# Helices against a leucine: a minibinder for KdsC

A leucine flanked by two arginines marks this site on the bacterial enzyme 3-deoxy-D-manno-octulosonate 8-phosphate phosphatase, KdsC. It sits where a helix gives way to a loop, presenting a nonpolar surface between positive charges. Its partner here is a helical minibinder of 76 residues. All structures and judgments of binding in this account are computed predictions, and none has been measured.

Target sequence: MRAKPPASAARIRLLVLDVDGVLTDGTLVFGSAGEETKRFHVRDGYAMQAARRAGLAIAVISGRASAAVTRRMTELGVVEVHQGASDKAEVFRDILARLRLKASVVAVMGDDLPDLPLMRMAGLALAPADAVAEVKRAVDWVSRFDGGRGAVREAIEMLLRGRKAWPPKI

Starting binder: GPFLRYAEEADRAIAGEGETLAELVEAIAEALREEGLDDPRMRRYIELARESLDNAVAMRQIVHRIVKVAEKRLRQ

The two are predicted to dock like this:
Amino acid sequence: MRAKPPASAARIRLLVLDVDGVLTDGTLVFGSAGEETKRFHVRDGYAMQAARRAGLAIAVISGRASAAVTRRMTELGVVEVHQGASDKAEVFRDILARLRLKASVVAVMGDDLPDLPLMRMAGLALAPADAVAEVKRAVDWVSRFDGGRGAVREAIEMLLRGRKAWPPKI
Amino acid sequence: GPFLRYAEEADRAIAGEGETLAELVEAIAEALREEGLDDPRMRRYIELARESLDNAVAMRQIVHRIVKVAEKRLRQ
Repeated sequence: MRAKPPASAARIRLLVLDVDGVLTDGTLVFGSAGEETKRFHVRDGYAMQAARRAGLAIAVISGRASAAVTRRMTELGVVEVHQGASDKAEVFRDILARLRLKASVVAVMGDDLPDLPLMRMAGLALAPADAVAEVKRAVDWVSRFDGGRGAVREAIEMLLRGRKAWPPKI
Repeated sequence: GPFLRYAEEADRAIAGEGETLAELVEAIAEALREEGLDDPRMRRYIELARESLDNAVAMRQIVHRIVKVAEKRLRQ
């Protein structure tokens, strides 16, 4: 059984995503030269492109900095990418002001305790299935899928169905 | 710098004032070419803007990104 979609899903204009534990499974992989690599799921990527084309804007806020994230987001056409963020709530407020958005039309997906301040600000809070217990208890909707394994895809499907934009035209 | 005005012009176009967003995006593309800033990454941003003419939030994201990058490069 799928989680029931929240009533506010149809009004969402911006989806804000964490990277680690949301777009990835939360593992850190370092090469022999210390470079950080990431494992992204292609189904999440397809959905993020579909979201953008259907008029659902995407932003990414990460506490870490990684060239892999930059490359992946460029590939997907996601231009609103914030890395190395020590205070995600401050970044979130700056995004809202610049985009002329109220928090009530913003969905946030996160997996761990540092995401809770954003989730309290957002109009819709989302989590992958393997988010920490405190986050899952605090959010409005929990995916059936883990981070990096389709959770973002399922969230986007839910949001786009709420506005009759899923599936996208091929 | 010469690109700062485009963020305000995007807000005006979204409100139905002045140029259309389509006209604005083409004006930005021309300004990038005139300044020698139309590398593949900036051309990609222009293509994304052309795909986003009916999405005010996405348009603001893209125009602000172009402005930030263009203004930074002009100062170097």

The leucine is the target's L99, and its neighbours are R98 and R100. Helix 4 of the binder surrounds it with V57, R60 and Q61, while helix 3 lies near the target's R52, G77 and V79. Each candidate is made by mutating the current lead, the best design up to that point, beginning with the starting binder.

## Helix 4 and the edges of the site

The first candidate, R60→M, is expected to be a much weaker binder. In the current lead, the binder's R60 rests against the target's L99 and R100, even though this brings like charges together. Methionine keeps a long, flexible chain and removes the charge, yet the binder no longer has a reliable predicted position. Arginine apparently supplies something that outweighs any repulsion, and it is retained.

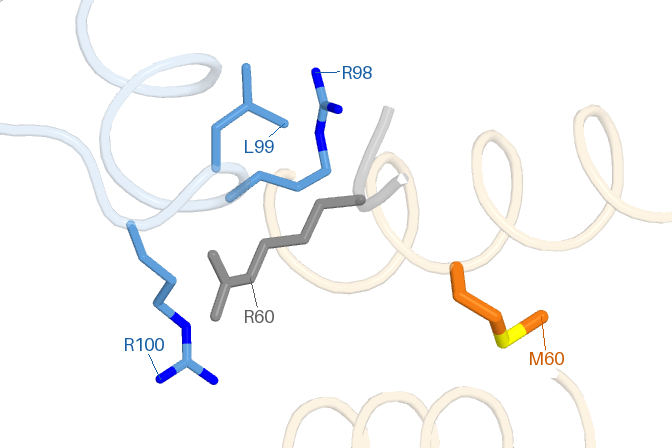
R60→M beside target R98, L99 and R100, with the old side chain gray, the new one orange and the target's residues blue. Only one of the repeated predictions is pictured each time, with dashes for its possible hydrogen bonds; a bond that most other predictions lack is treated as absent in the text.

One position along helix 4, Q61→Y is predicted to impair binding severely. The glutamine forms a hydrogen bond to the backbone of the target's I58, in a strand, and lies against its E80 and L99. With tyrosine, no dependable model of the complex emerges. A rigid ring probably cannot reproduce the reach and bonding geometry of the slender amide, and the mutation is dropped.

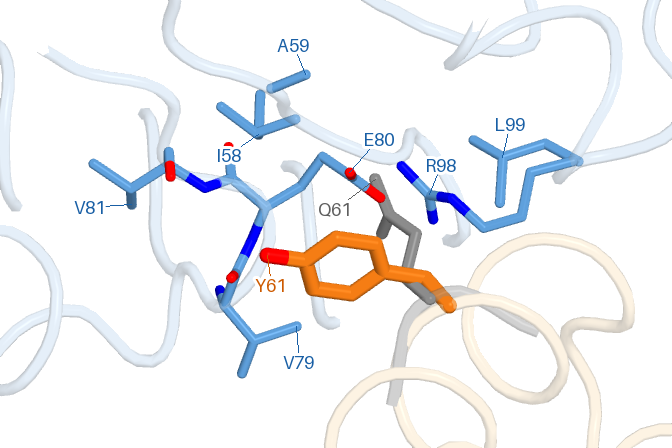
Q61→Y among target residues including I58, V79, E80 and L99.

The candidate combining D11→W in helix 1 with L48→Q in helix 3 is a far poorer predicted binder. The binder's D11 ordinarily makes a salt bridge with the target's R100, and its L48 covers the target's G77. Tryptophan cannot form that ion pair, while glutamine brings a polar group to a spot held by hydrocarbon. Either change could explain why the binder's placement becomes uncertain, and neither is kept.

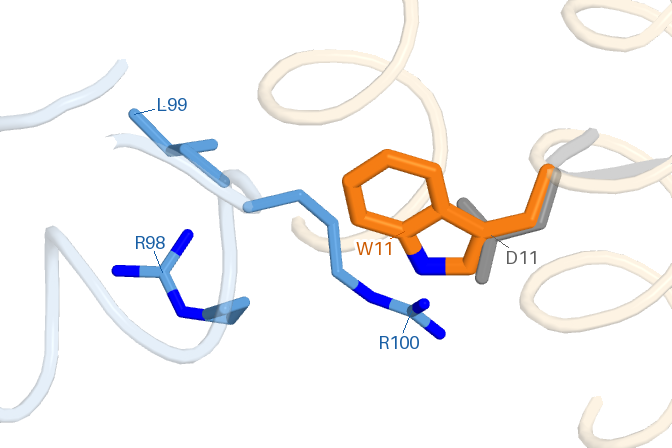
D11→W with target R98, L99 and R100.

R60→W is predicted to destabilize the complex greatly. In principle, an indole ring could cover the target's L99 and stack against the charged end of R100, the residues that the binder's arginine touches. The prediction settles on no such arrangement, which suggests that added nonpolar surface is no substitute for arginine. The starting binder remains the current lead.

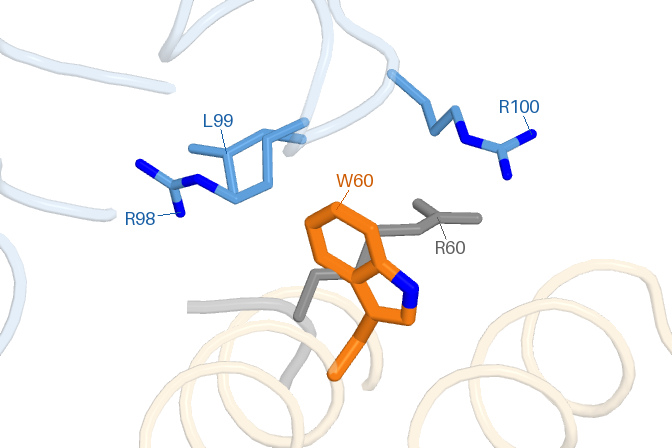
R60→W next to target R98, L99 and R100.

With D11→Y and N55→T together, the design is expected to bind far more weakly. Tyrosine removes the charge that pairs with the target's R100. The binder's N55, in the loop before helix 4, nestles against the target's G55 and hydrogen bonds to its backbone, a task for which the shorter, branched threonine may be ill suited. The modelled complex is too uncertain to divide the blame, and both mutations are discarded.

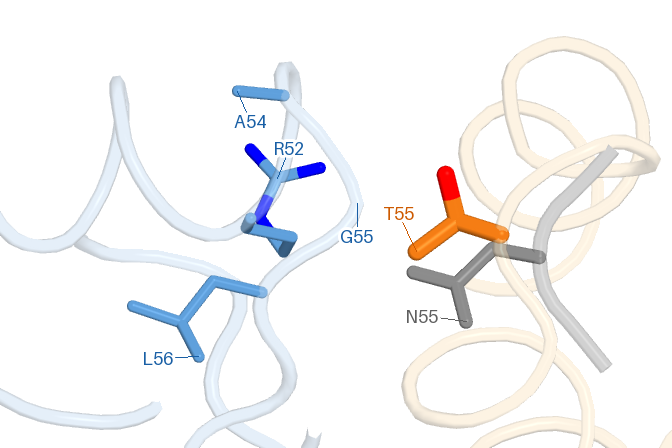
N55→T near target R52, A54, G55 and L56.

## The face formed by helices 3 and 4

Pairing R44→E with R60→L is predicted to impair binding sharply. Both binder arginines sit near positive charges on the target, R44 of helix 3 near R52 and R60 near R100. On charge alone, glutamate and leucine look like sensible replacements, but the candidate finds no convincing fit and is set aside. The earlier results at position 60 suggest that losing this arginine could be enough, leaving the effect of E44 unknown.

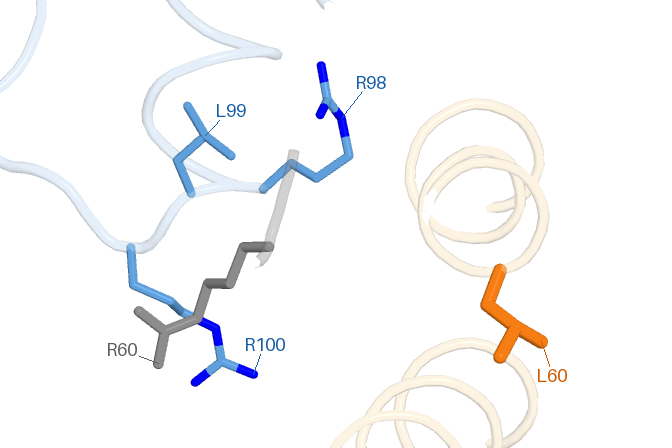
R60→L alongside target R98, L99 and R100.

The candidate carrying L48→F and I62→Q is a much poorer predicted binder. The binder's L48 lies on the target's G77, whereas I62 of helix 4 only grazes the target's V79. Glycine allows close approach to the backbone, where a phenyl ring may be too bulky, and a polar residue at position 62 might disturb the binder's own packing. Without a trustworthy structure these remain guesses, and the current lead stands.

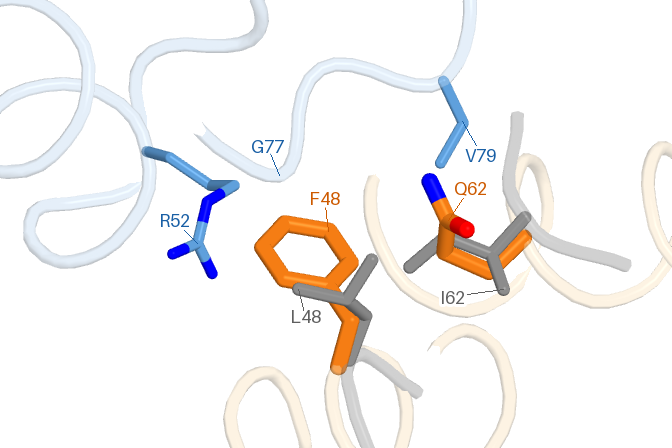
L48→F and I62→Q with target R52, G77 and V79.

The charge reversal R60→E is predicted to destabilize the complex severely. Glutamate might be expected to attract the target's R100 where arginine repels it, but no well-defined complex results, and R60 stays. The shorter acid may fail to cover the target's L99, although the contacts alone do not explain the preference for a positive residue here.

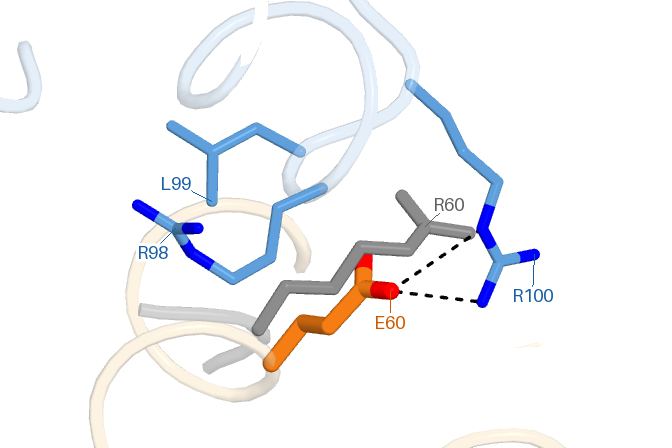
R60→E and the target's R98, L99 and R100.

## Target arginines and exposed backbone

Farther along helix 4, H64→F gives a candidate that is expected to be a much stronger binder. Histidine leans on the target's R98, and phenylalanine keeps the same partner. The gain plausibly comes from the quality of the contact, since a larger, less polar ring suits both the hydrocarbon stem and the flat cationic end of arginine. It comes even though the binder's V57 loses touch with the target's A57. This candidate becomes the current lead.

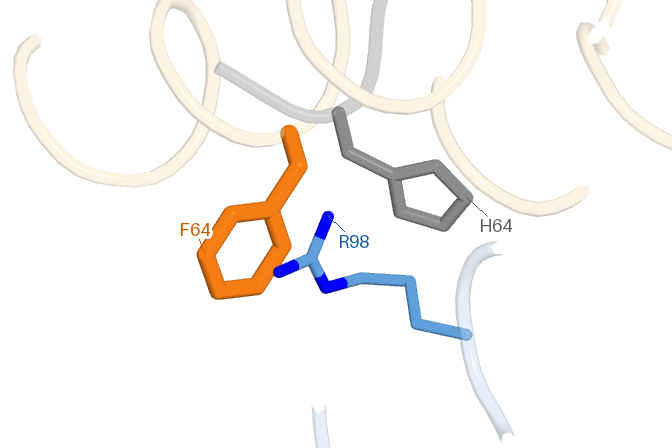
H64→F beside the target's R98.

On this background, Q61→W is predicted to impair binding greatly. The binder's glutamine bonds to the backbone of the target's I58 while fitting against E80 and L99, and with tryptophan the binder cannot be placed with any assurance. As with tyrosine, a large ring seems a poor match for a space that accommodates a narrow polar group. Q61 is retained.

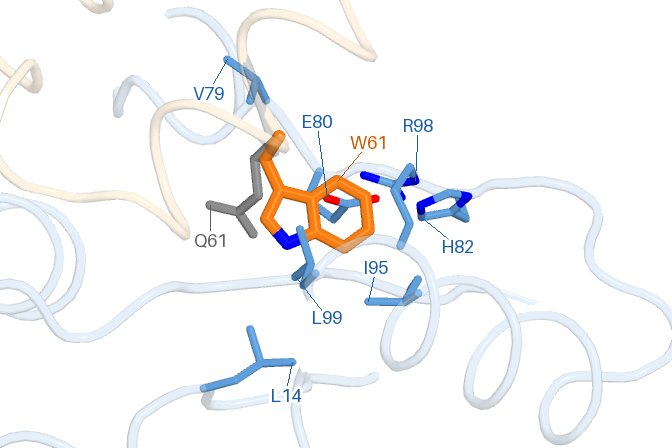
Q61→W among target residues including V79, E80, H82, R98 and L99.

The combination of R44→Q and A56→D is predicted to stabilize the complex. In helix 3, Q44 removes a positive charge from the neighbourhood of the target's R52 and hydrogen bonds to the backbone of its T74. At the start of helix 4, where alanine has no lasting partner, D56 forms a salt bridge with the target's R13. The binder's V57 also regains its contact with the target's A57. Both mutations make chemical sense, but neither can be credited separately. They join F64 in the current lead.

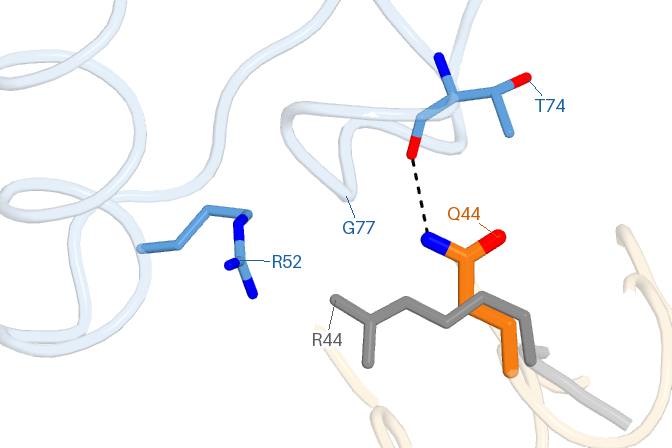
R44→Q with target R52, T74 and G77.

Mutating the new glutamine, Q44→Y, yields a poorer predicted binder. Tyrosine keeps a hydrogen bond to the backbone of the target's T74, also bonds to the backbone of G77, and presses against both residues. These richer contacts do not explain the decline. There may be a cost to fitting the ring or stripping water from the backbone, and the current lead keeps Q44.

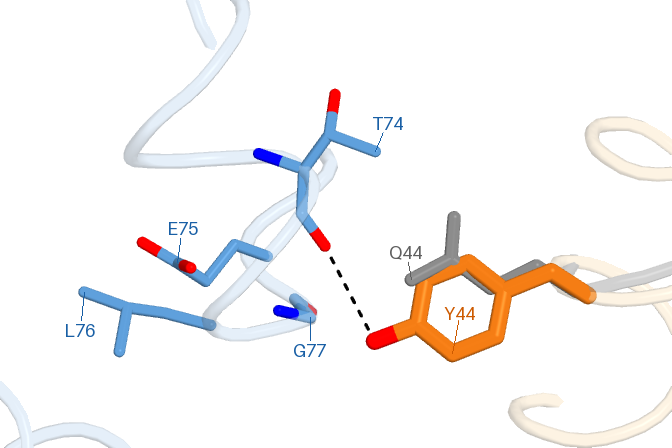
Q44→Y near target T74, E75, L76 and G77.

## The patch around the target's L99

R60→T is expected to make the design a far weaker binder. Threonine is short and branched, probably unable to span the target's L99 and R100 as arginine does, and it is generally less comfortable in a helix. The binder's position becomes doubtful, so the mutations gained elsewhere do not appear to make R60 dispensable. The current lead is unchanged.

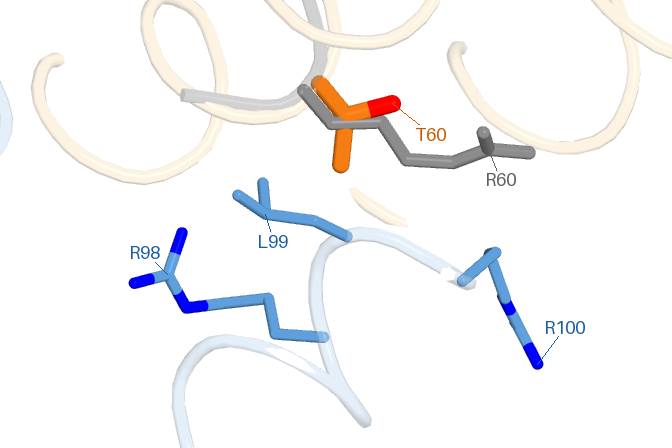
R60→T facing target R98, L99 and R100.

Together, R60→Y and F64→Y are predicted to destabilize the complex greatly. They replace the arginine lying on the target's L99 and R100 and add a hydroxyl to the ring that meets its R98. No reliable arrangement is found, and neither is adopted. Given the other results at position 60, R60→Y could account for the loss, so little can be concluded about tyrosine at position 64.

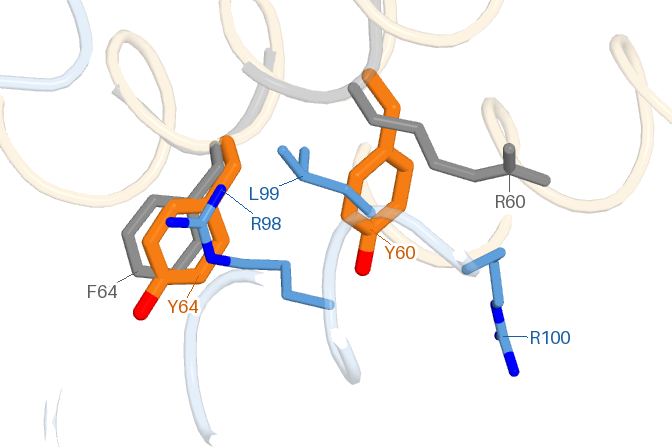
R60→Y and F64→Y with target R98, L99 and R100.

The pair D56→E and R60→K is predicted to leave binding about the same. E56 lacks the salt bridge that aspartate makes with the target's R13. K60 stays against the target's L99 and hydrogen bonds to its backbone, but no longer touches R100. Elsewhere, the binder's E51 pairs with the target's R53, and its N55 bonds to the backbone of the target's R52 and settles on G55, while the binder's V57 slips off L99. The gains and losses may cancel, and the result suggests that another long, positive side chain can serve at position 60. With no clear advantage on offer, the current lead keeps D56 and R60.

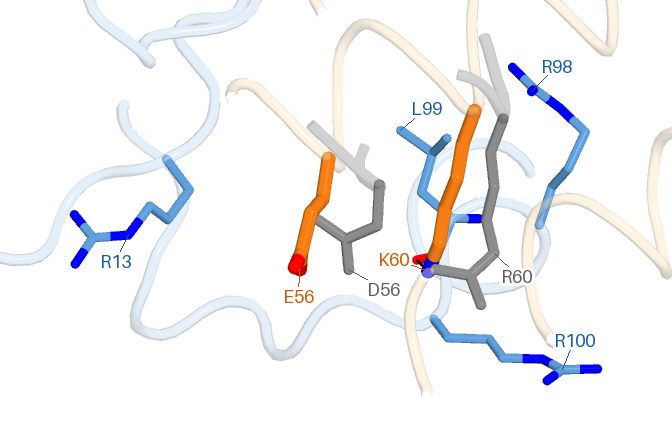
R60→K and D56→E with target R13, R98, L99 and R100.

The helix 4 mutation V57→S produces a much poorer predicted binder. Valine occupies a nonpolar patch made by the target's A57, L99 and L101. Serine is smaller and polar, and with it the binder has no well-supported place on the target. The likely cause is the loss of hydrophobic packing, and valine stays.

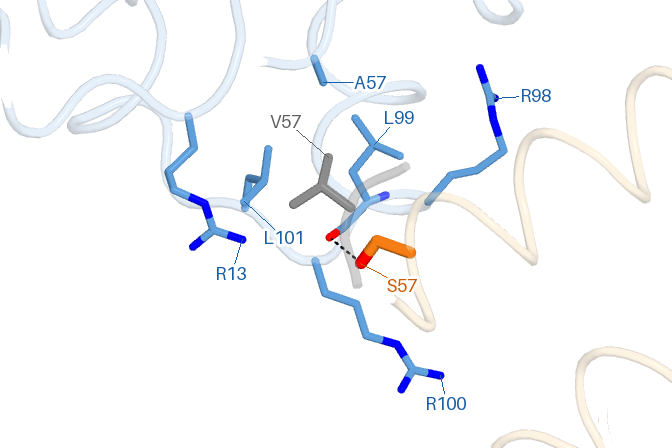
V57→S among target residues including R13, A57, L99 and L101.

Combining V57→A with Q61→I is predicted to impair binding severely. Alanine is nonpolar but offers less surface to the target's A57, L99 and L101, and the isoleucine side chain cannot hydrogen bond to the backbone of the target's I58. The predicted complex is again unreliable. This agrees with the sensitivity of each position when mutated alone, though it does not show which change costs more, and neither is carried forward.

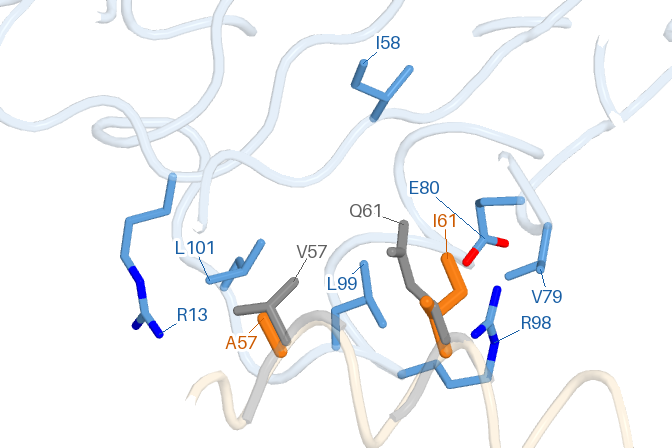
Q61→I and V57→A with target residues including I58, E80, L99 and L101.

## The interface as a whole

The best design overall carries R44→Q, A56→D and H64→F. It is expected to be a much stronger binder than the starting design, and its interface is modelled with confidence.

Final binder: GPFLRYAEEADRAIAGEGETLAELVEAIAEALREEGLDDPRMRQYIELARESLDNDVAMRQIVFRIVKVAEKRLRQ

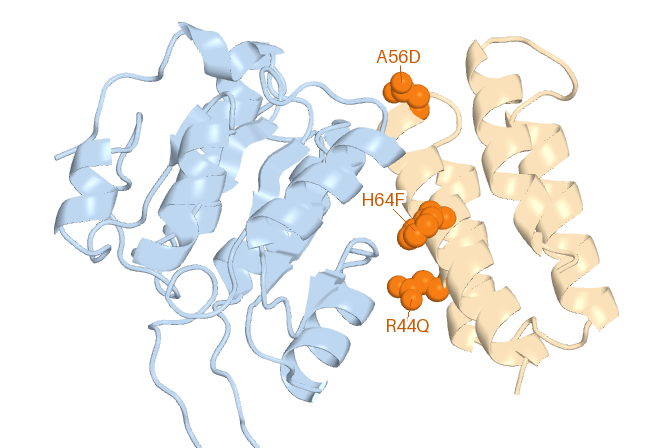
The whole final complex, with the target pale blue, the binder pale orange and the side chains that differ from the start as orange spheres.

The predictions favor a binder whose helix 4 carries the interface around the target's L99. That means a nonpolar valine at position 57, a long positive side chain at 60, a glutamine at 61 that reaches the backbone of the target's I58, and a phenylalanine at 64 against the target's R98. Arginine serves at position 60, and lysine is tolerated in the company of E56. The phenylalanine is the only improvement traced to a single mutation.

Around this core, the predictions favor Q44 and D56 as a pair, a neutral amide for the backbone of the target's T74 and a short acid for its R13. The binder also keeps D11 paired with the target's R100 and L48 over its G77, though neither is tested alone, and the unvaried Y45 and R65 rest on the target's V79.

The changes to avoid, according to these predictions, are a small polar residue at position 57, large rings at 61, tyrosine in place of glutamine at 44, and neutral or acidic residues at 60. At this site, neither removing an apparent charge clash nor adding contacts is enough to ensure a better predicted binder.